# Antibody Fv designs against a bacterial thioredoxin family protein

The starting design is an antibody Fv whose heavy chain (HC) and light chain (LC) both reach the target, a bacterial thioredoxin family protein. Every structure and binding outcome here is computed, and none is measured.

Target: MVKIEVLGTGCKKCEALTEAAKTAVESLGLDGQIEKITAISEITKRGVMLTPALAVNGAVVVQGKVPDVDDLCALIKKASEK

Starting design: VH: QVQLVQSGAEVKKPGSSVKVSCKASGGIDSDLIISWVRQAPGQGLEWMGWIIVSDGYANYAQKFQGRVIITADESSNTAYMELNSLKSEDTAVYYCAKNEWIPDDENDEVYIAVLTIWGQGTMVTVSS VL: DIVLTQTPLSLPVSLGDQASISCRSSQSLQDSNGVTLLHWYLQKPGQSPKLLIYKVSNRFSGVPDRFSGSGSGTDFTLKISRVEAEDLGVYFCSQENDGLRYTFGAGTKLELK

Structure prediction before any mutation:
């Protein structure tokens, strides 16, 4: 199981990143859990400086943008293999 | 709007410690994250660390690890910076500053954490 | 650790001059996503620092459009198109890395000739 966290205030880009992450996890055939993190304290502890952000198993792999699904697949796959 | 008010100036002897307070007031609508930054006379700025006031989680600059203790009291929205084993080189103005999430472009869909609100500073003089 | 080197350390000007301040980092500030978290602060005499420019080129609220930031990688510039008396003071560049960790340049003092 891969743990995916979407970090941010729940804005339109945060929702877009969540949907892109769902699509990427499905495309990779991974058993993944996606959680939204909206508390500033928890976002800060993960080292995030721009929102929206996405973390894979605790490691931030993107912040401040919503990659297209292909790029996000590559990021999630690389982070999940560590 | 949030305002940061710091404790008054201090004169200390070498080898002693100092504890500076930073009280936040006003429209606090999210978790309060306070950084400490110092400035020696005629010098630049040095970041020392930050704290999440709500739970006391702190992060320190490597230079200050082991000498600085940053704490907070959530009930009063106050952060503290304690610097131990003072030397003359520690003579500086000590600022607290709040991290604030601001839009990084015109569409307001991306937010960035930056130091926007600063306290008035606290002069700490270390002299024998 | 990342070192930010500012030049010049002192910049004498006349009011109305264009001013240009350089900040060079010891390594690229661009992360793997192409994001560069370089900021500029102004500290007027006797005051606390104030945010001027964030993320290389974005003016903070209330900052006049005579201020502009540019650069990429390791080389960054703050320009003032026409210096006014209220612009005098010390300018600092700063960068953020991993978990809101900041470093600052040594500052550039903008002062009257």
């Amino acid at each position: 199981m891969v743990k995916i966290e979407v970090l941010g205030t729940g804005c339109k880009k945060c929702e877009a990143l969540t949907e892109a992450a769902k699509t990427a996890v499905e495309s990779l055939g991974l058993d993944g859990q996606i959680e939204k993190i909206t508390a500033i304290s928890e976002i800060t502890k993960r080292g995030v400086m721009l929102t929206p952000a996405l973390a894979v198993n605790g490691a931030v792999v993107v912040q401040g943008k919503v990659p297209d699904v292909d790029d996000l697949c590559a990021l999630i796959k690389k982070a999940s293999e560590k | 709007q949030v305002q940061l008010v710091q404790s008054g100036a201090e004169v200390k002897k070498p080898g002693s410690s100092v504890k500076v307070s930073c009280k936040a007031s006003g429209g606090i609508d999210s978790d309060l994250i306070i950084s400490w930054v110092r400035q020696a006379p005629g010098q630049g700025l040095e970041w020392m660390g930050w704290i999440i006031v709500s739970d006391g989680y702190a992060n320190y600059a490597q230079k200050f690890q082991g000498r600085v203790i940053i704490t907070a009291d959530e009930s009063s929205n106050t952060a503290y910076m304690e610097l131990n084993s003072l030397k003359s080189e520690d003579t500086a103005v000590y600022y607290c500053a709040k991290n604030e999430w601001i839009p990084d472009d015109e569409n307001d869909e991306v937010y960035i954490a930056v130091l926007t609100i600063w306290g008035q500073g606290t002069m700490v003089t270390v002299s024998s | 650790d990342i070192v930010l080197t500012q030049t010049p350390l002192s910049l004498p000007v006349s009011l109305g001059d264009q001013a240009s301040i350089s900040c060079r980092s010891s390594q690229s500030l661009q992360d793997s996503n192409g994001v560069t978290l370089l900021h500029w602060y102004l500290q007027k005499p006797g005051q606390s620092p104030k945010l001027l420019i964030y993320k290389v080129s974005n003016r903070f609220s209330g900052v006049p459009d005579r201020f502009s930031g540019s650069g990429s990688g390791t080389d960054f510039t703050l320009k003032i198109s026409r210096v006014e008396a209220e612009d005098l003071g010390v300018y600092f560049c700063s960068q953020e890395n991993d978990g809101l960790r900041y470093t600052f340049g040594a500052g550039t003092k903008l002062e009257l000739k």

Residues are numbered sequentially along each chain, and those without an HC or LC label belong to the target.

CDR-H1 and CDR-H2 sit against the target helix spanning Ile40 to Lys45. CDR-H3 follows the adjoining loop, forming backbone hydrogen bonds with Met49 and Thr51, and extends to Cys11, Lys12 and Lys13. The light chain meets Gly47, Met49 and Leu50, with CDR-L1 also reaching Val62 and Lys65. Each design is compared with the running best, initially this Fv.

## HC W101N + I112G + V114T

All three swaps fall in CDR-H3. HC Trp101 rests against Ile40, Ile43 and the Val48 to Thr51 stretch, HC Ile112 touches Leu50, and HC Val114 has no consistent target contact.

Predicted affinity falls sharply. The model cannot place this variant reliably, so its contacts are unknown. Loss of hydrophobic bulk is a plausible cause, though no single swap can be blamed.

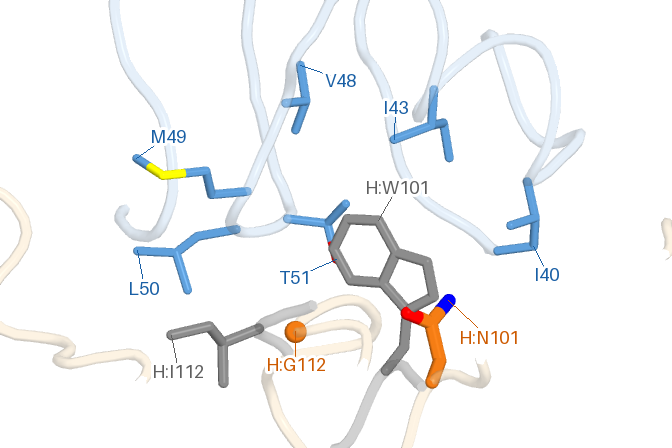
HC W101N and I112G near Ile40, Ile43 and Val48 to Thr51, with old side chains gray, new ones orange and target residues blue. Here and below, any dashes link polar atoms that lie close in one sampled model; the discussion ignores those that don't recur across predictions.

## LC N33Q

In CDR-L1, LC Asn33 touches Val62 and makes a backbone hydrogen bond to Lys65.

Computed binding is essentially unchanged, and the starting design stays. The glutamine keeps both interactions, suggesting room for a longer amide. Elsewhere, HC Glu109 loses its hydrogen bond to the Lys13 backbone.

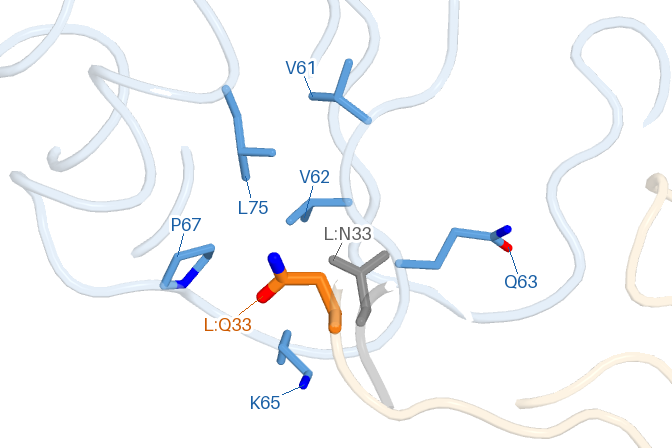
LC N33Q beside Val62, Gln63 and Lys65.

## LC L37H + N97F

LC Leu37 in CDR-L1 lies against Met49 and Leu50, while LC Asn97 in CDR-L3 only grazes Met49.

The pair comes out far behind in the prediction and is dropped. No dependable bound structure emerges. A polar histidine may suit these greasy neighbors poorly, or the phenylalanine may crowd the surrounding loops.

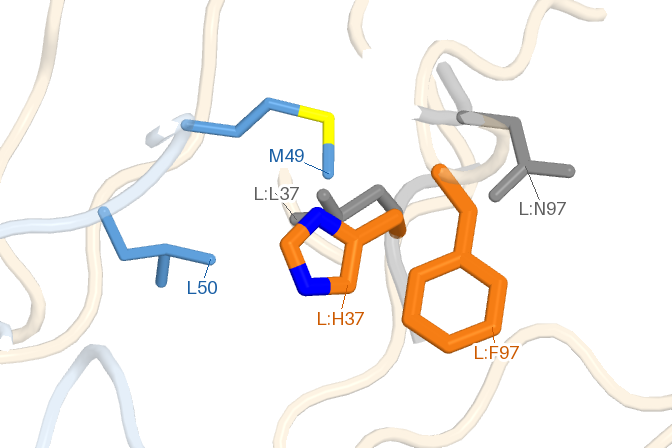
LC L37H and N97F near Met49 and Leu50, with the variant laid onto the earlier design's pose.

## HC I33S + W101L

HC Ile33 in CDR-H1 contacts Thr44, and HC Trp101 spans the patch from Ile40 to Thr51.

The predicted effect is strongly negative. The serine scarcely reaches Thr44, and the leucine retains only Ile40. Backbone hydrogen bonds from Ser41, Lys12 and Lys13 to the heavy chain also disappear. Both smaller side chains probably leave gaps, so the starting design stands.

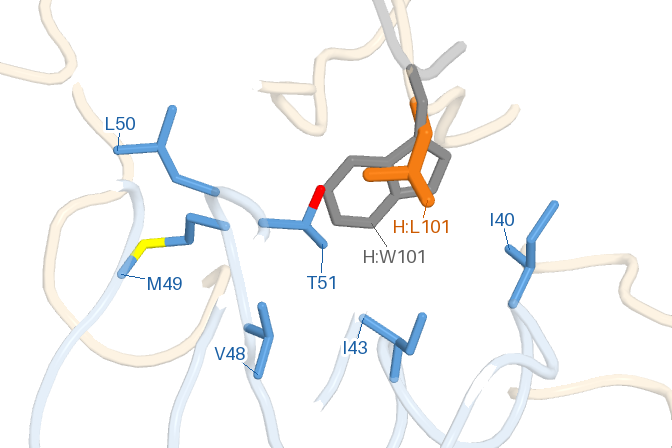
HC W101L beside Ile40, Ile43 and Val48 to Thr51.

## HC N107E + E109D

In CDR-H3, HC Asn107 brushes Lys13. HC Glu109 contacts Cys11, Lys12 and Lys13 and hydrogen bonds to the backbone of both lysines.

Predicted affinity rises, making this the running best. HC Glu107 forms a salt bridge with Lys13, while the shorter HC Asp109 keeps Cys11 and Lys13 but gives up Lys12 and the hydrogen bonds. The new charge pair may outweigh those losses, although neither swap is tested alone.

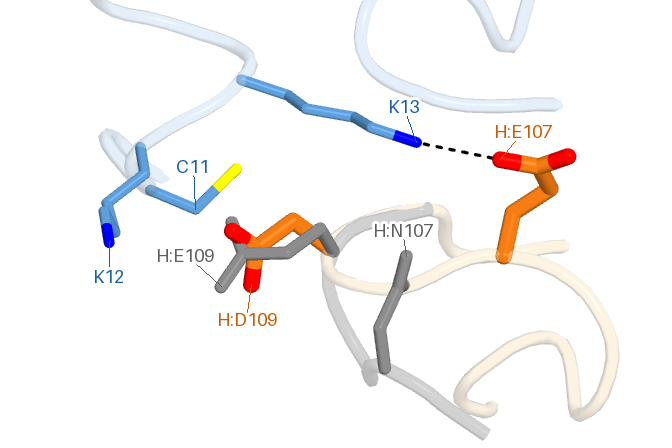
HC N107E and E109D beside Cys11, Lys12 and Lys13.

## HC D31R + S54T + LC N33I

HC Asp31 in CDR-H1 contacts Ile40 and hydrogen bonds with Ser41, which HC Ser54 in CDR-H2 skims. LC Asn33 now rests against Lys65.

Computed binding goes down, and the swaps are discarded. HC Arg31 keeps only Ile40, and HC Thr54 remains marginal. LC Ile33 touches Gln63 and makes a backbone hydrogen bond to Lys65, while LC Gly99 loses its bond to Gly47. The lost hydrogen bonds may contribute, but the swaps cannot be separated.

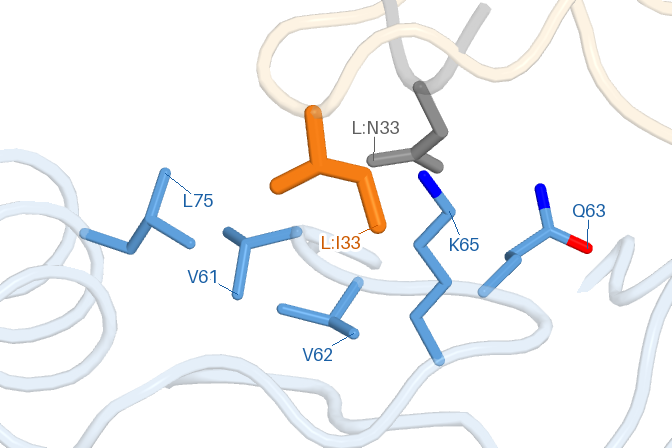
LC N33I among Val62, Gln63 and Lys65.

## LC E96Q

LC Glu96 in CDR-L3 sits against Met49.

This swap is predicted to strengthen binding and joins the running best. The glutamine makes the same contact, so the contacts alone do not explain the gain. Probably a neutral amide costs less to shield from water than a carboxylate does beside a nonpolar methionine.

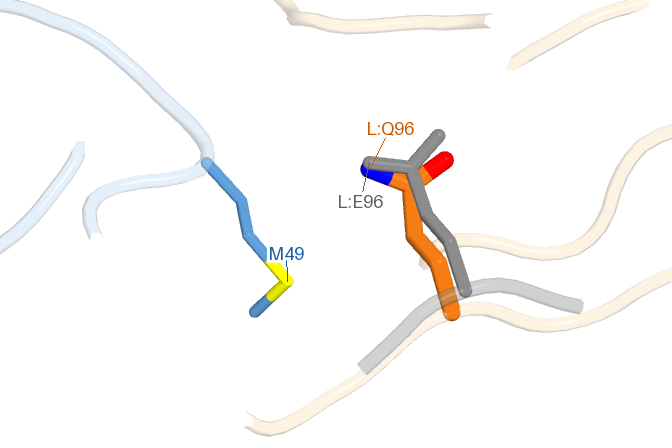
LC E96Q next to Met49.

## LC G99Y

LC Gly99 in CDR-L3 forms a backbone-to-backbone hydrogen bond with Gly47.

Computed binding drops steeply, leaving the running best in place. The tyrosine touches Gly47, but the hydrogen bond is gone. Glycine may permit a close approach or a loop shape that a large side chain prevents.

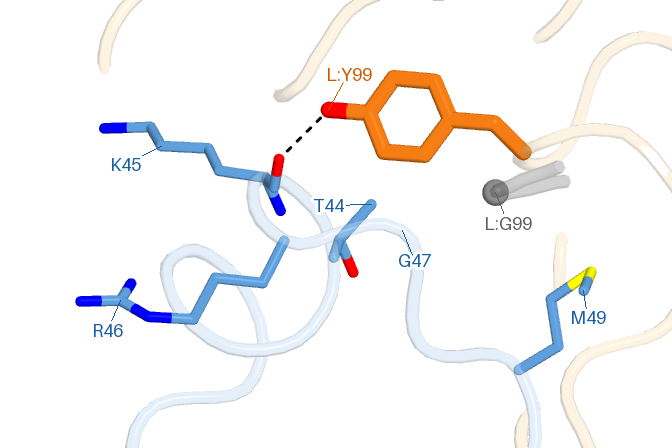
LC G99Y near Thr44, Gly47 and Met49.

## HC S54Y + D108P + A113I

HC Ser54 is at the fringe of Ser41. In CDR-H3, HC Asp108 makes a backbone hydrogen bond to Lys13, and HC Ala113 pairs its backbone with that of Met49.

The design comes out ahead in the prediction, and all three swaps carry forward. HC Ile113 keeps the backbone pairing and adds a hydrophobic contact with Met49. HC Pro108 preserves the Lys13 bond and may stiffen the loop, while HC Tyr54 still hardly meets Ser41. Better coverage of Met49 is a reasonable explanation, though it is not isolated.

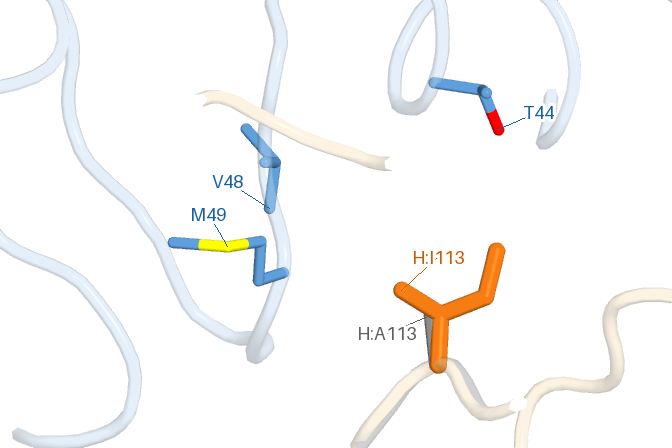
HC A113I near Thr44, Val48 and Met49.

## HC I112L

HC Ile112 leans against Leu50.

The predicted effect is neutral, so the isoleucine stays. Leucine makes the same contact, suggesting that either branching pattern serves this nonpolar spot.

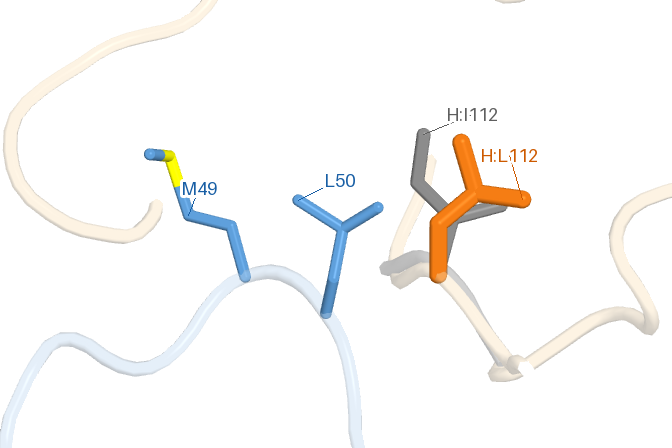
HC I112L beside Met49 and Leu50.

## LC V35W

LC Val35 in CDR-L1 also contacts Leu50.

Predicted affinity holds about level, and the swap is not kept. The tryptophan adds Gly64, and both it and LC Asn33 hydrogen bond to the Gln63 backbone. However, LC Gly99 loses its Gly47 bond and LC Leu100 leaves Thr44, so gains and losses may cancel. Losing the Gly47 bond therefore seems insufficient to explain the G99Y result.

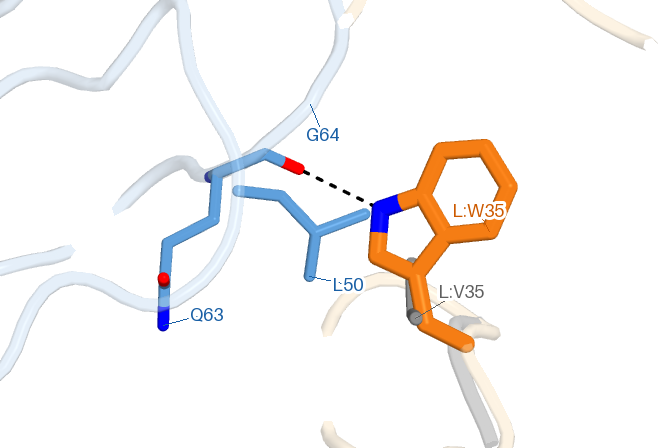
LC V35W beside Leu50, Gln63 and Gly64.

## HC D109G + V110Q + LC N97G

HC Asp109 contacts Cys11 and Lys13, HC Val110 meets Gly64, and LC Asn97 lightly touches Met49.

Together these swaps are predicted to weaken binding greatly, and none is retained. HC Gly109 nearly loses both partners, HC Gln110 still meets Gly64, and LC Gly97 stays peripheral. The Gly47 hydrogen bond also goes. Removing an acid near Lys13 could be costly, as could loosening the loops with glycines.

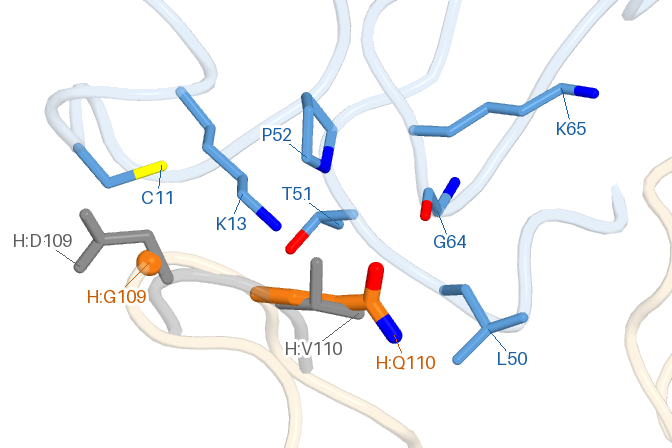
HC D109G and V110Q near Cys11, Lys13 and Gly64.

## HC D31E

HC Asp31 touches Ile40 and hydrogen bonds to the Ser41 backbone.

Computed binding shows no clear shift, so the aspartate remains. The glutamate keeps the backbone bond and engages Ser41 further, with another hydrogen bond, but leaves Ile40. This looks like an even trade.

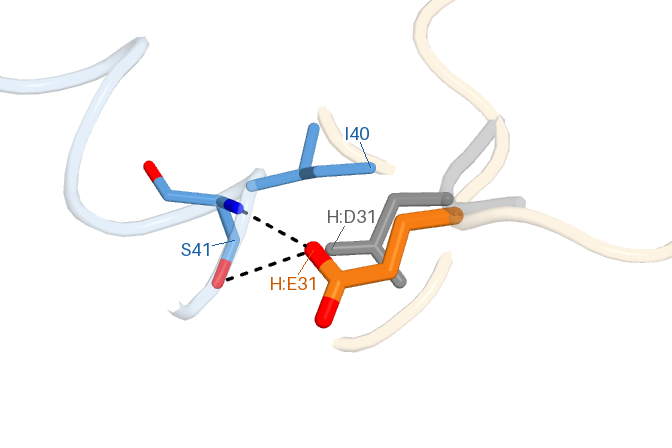
HC D31E beside Ile40 and Ser41.

## LC V35Y + L37M

LC Val35 contacts Leu50, and LC Leu37 contacts both Met49 and Leu50.

The design ties with the running best in the prediction and does not replace it. LC Tyr35 keeps Leu50 and hydrogen bonds to the Gly64 backbone, while LC Met37 holds only Met49. LC Lys55 now meets Leu50, LC Asn33 bonds to the Gln63 backbone, and HC Asp31 loses its Ser41 backbone bond. The nonpolar patch stays covered, which may explain the tolerance.

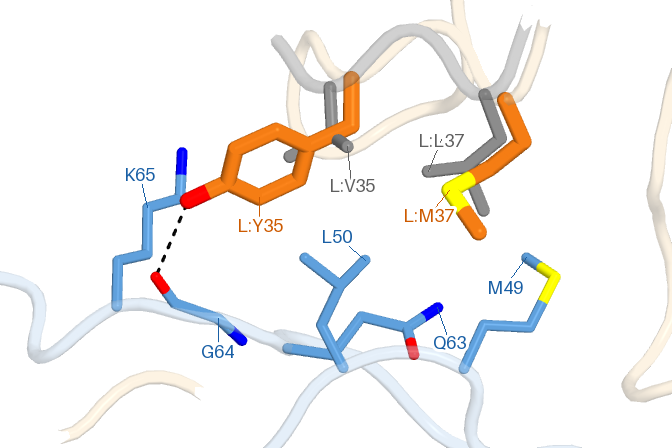
LC V35Y and L37M around Met49, Leu50 and Gly64.

## HC W101I

HC Trp101 still covers Ile40, Ile43 and Val48 to Thr51.

Predicted affinity falls, and the tryptophan is kept. Isoleucine reaches only Ile40. HC Asp31 and HC Ile33 pick up nearby contacts, but HC Ile113 loses its packing against Met49 and LC Asn33 its packing against Lys65. This lone swap suggests that hydrophobicity is not enough here without the indole's breadth.

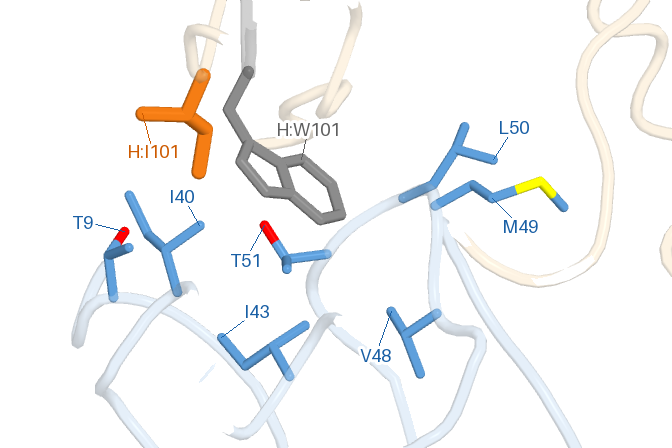
HC W101I beside Ile40, Ile43 and Val48 to Thr51.

## HC D31S + Y111I + LC G99M

HC Asp31 engages Ile40 and Ser41. HC Tyr111 in CDR-H3 pairs its backbone with Thr51, as LC Gly99 does with Gly47.

The predicted effect is heavily negative, and the running best stands. HC Ser31 loses the Ser41 bond, while HC Ile111 keeps its backbone pairing and adds contact with Thr51. LC Met99 touches Gly47 without the hydrogen bond, and LC Leu100 leaves Thr44. The echo of G99Y points toward crowding at that position, though the other swaps may contribute.

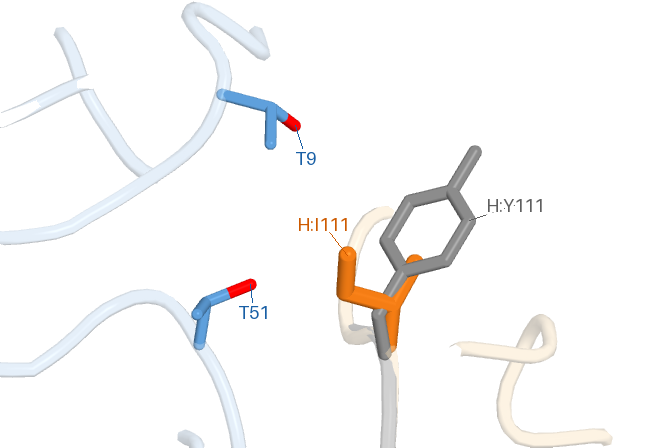
HC Y111I near Thr9 and Thr51.

## HC W50R + W101V + P108G

HC Trp50 in CDR-H2 rests against Thr44, HC Trp101 covers its broad patch, and HC Pro108 makes a backbone hydrogen bond to Lys13.

Computed binding goes far down, so these swaps are left behind. HC Arg50 hardly reaches Thr44, HC Val101 keeps only Ile40, and HC Gly108 has no stable contact. CDR-L3 also loses Thr44 and its Gly47 bond. Weakening several parts of the interface at once likely accounts for the size of the drop.

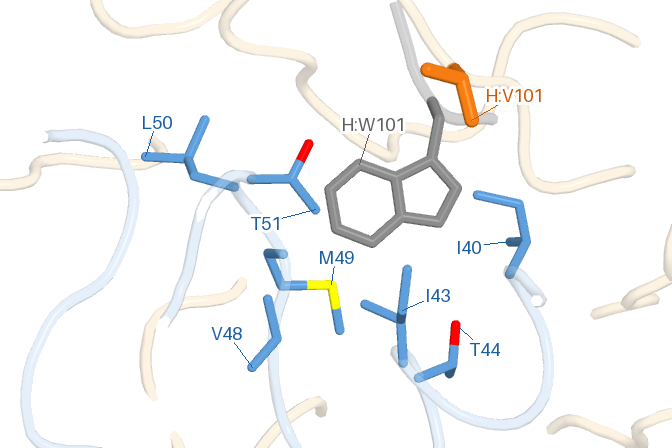
HC W101V near Ile40, Ile43 and Val48 to Thr51.

## The final design

The best design carries HC S54Y + N107E + D108P + E109D + A113I and LC E96Q. Its predicted binding is far stronger than that of the start, and its interface is modeled with confidence.

Final design: VH: QVQLVQSGAEVKKPGSSVKVSCKASGGIDSDLIISWVRQAPGQGLEWMGWIIVYDGYANYAQKFQGRVIITADESSNTAYMELNSLKSEDTAVYYCAKNEWIPDDEEPDVYIIVLTIWGQGTMVTVSS VL: DIVLTQTPLSLPVSLGDQASISCRSSQSLQDSNGVTLLHWYLQKPGQSPKLLIYKVSNRFSGVPDRFSGSGSGTDFTLKISRVEAEDLGVYFCSQQNDGLRYTFGAGTKLELK

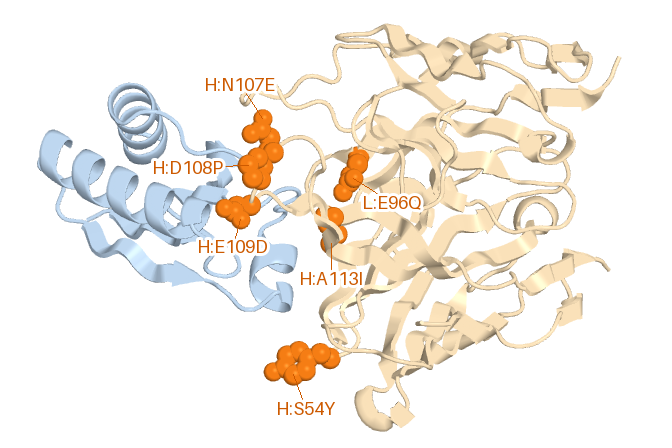
The whole final complex, with the target pale blue, the binder pale orange and side chains that differ from the start as orange spheres.

## What this target wants

The predictions favor a broad aromatic side chain at HC 101, covering Ile40, Ile43 and Val48 to Thr51. Every design with a smaller residue there loses predicted affinity. They also favor glycine at LC 99, close to Gly47, and retain the backbone pairing of HC 111 with Thr51 and HC 113 with Met49.

Around Met49 and Leu50, the predictions favor uncharged, mostly hydrophobic partners: glutamine over glutamate at LC 96, isoleucine or leucine at HC 112, and leucine at LC 37, where methionine is tolerated alongside LC Tyr35. Isoleucine at HC 113 and proline at HC 108 are supported only as part of a combined change.

The lysines appear to suit acidic partners, with HC Glu107 and HC Asp109 near Lys13 and HC Asp55 paired with Lys45. The best model also keeps HC Ile33 and HC Trp50 against Thr44. Either acid serves at HC 31, and larger side chains fit at LC 33 and LC 35 without a predicted gain.

The predictions argue most clearly against shrinking HC Trp101 or adding bulk at LC Gly99. Less certainly, since these swaps come only in combinations, they disfavor histidine at LC 37 and new glycines in the contacting part of CDR-H3.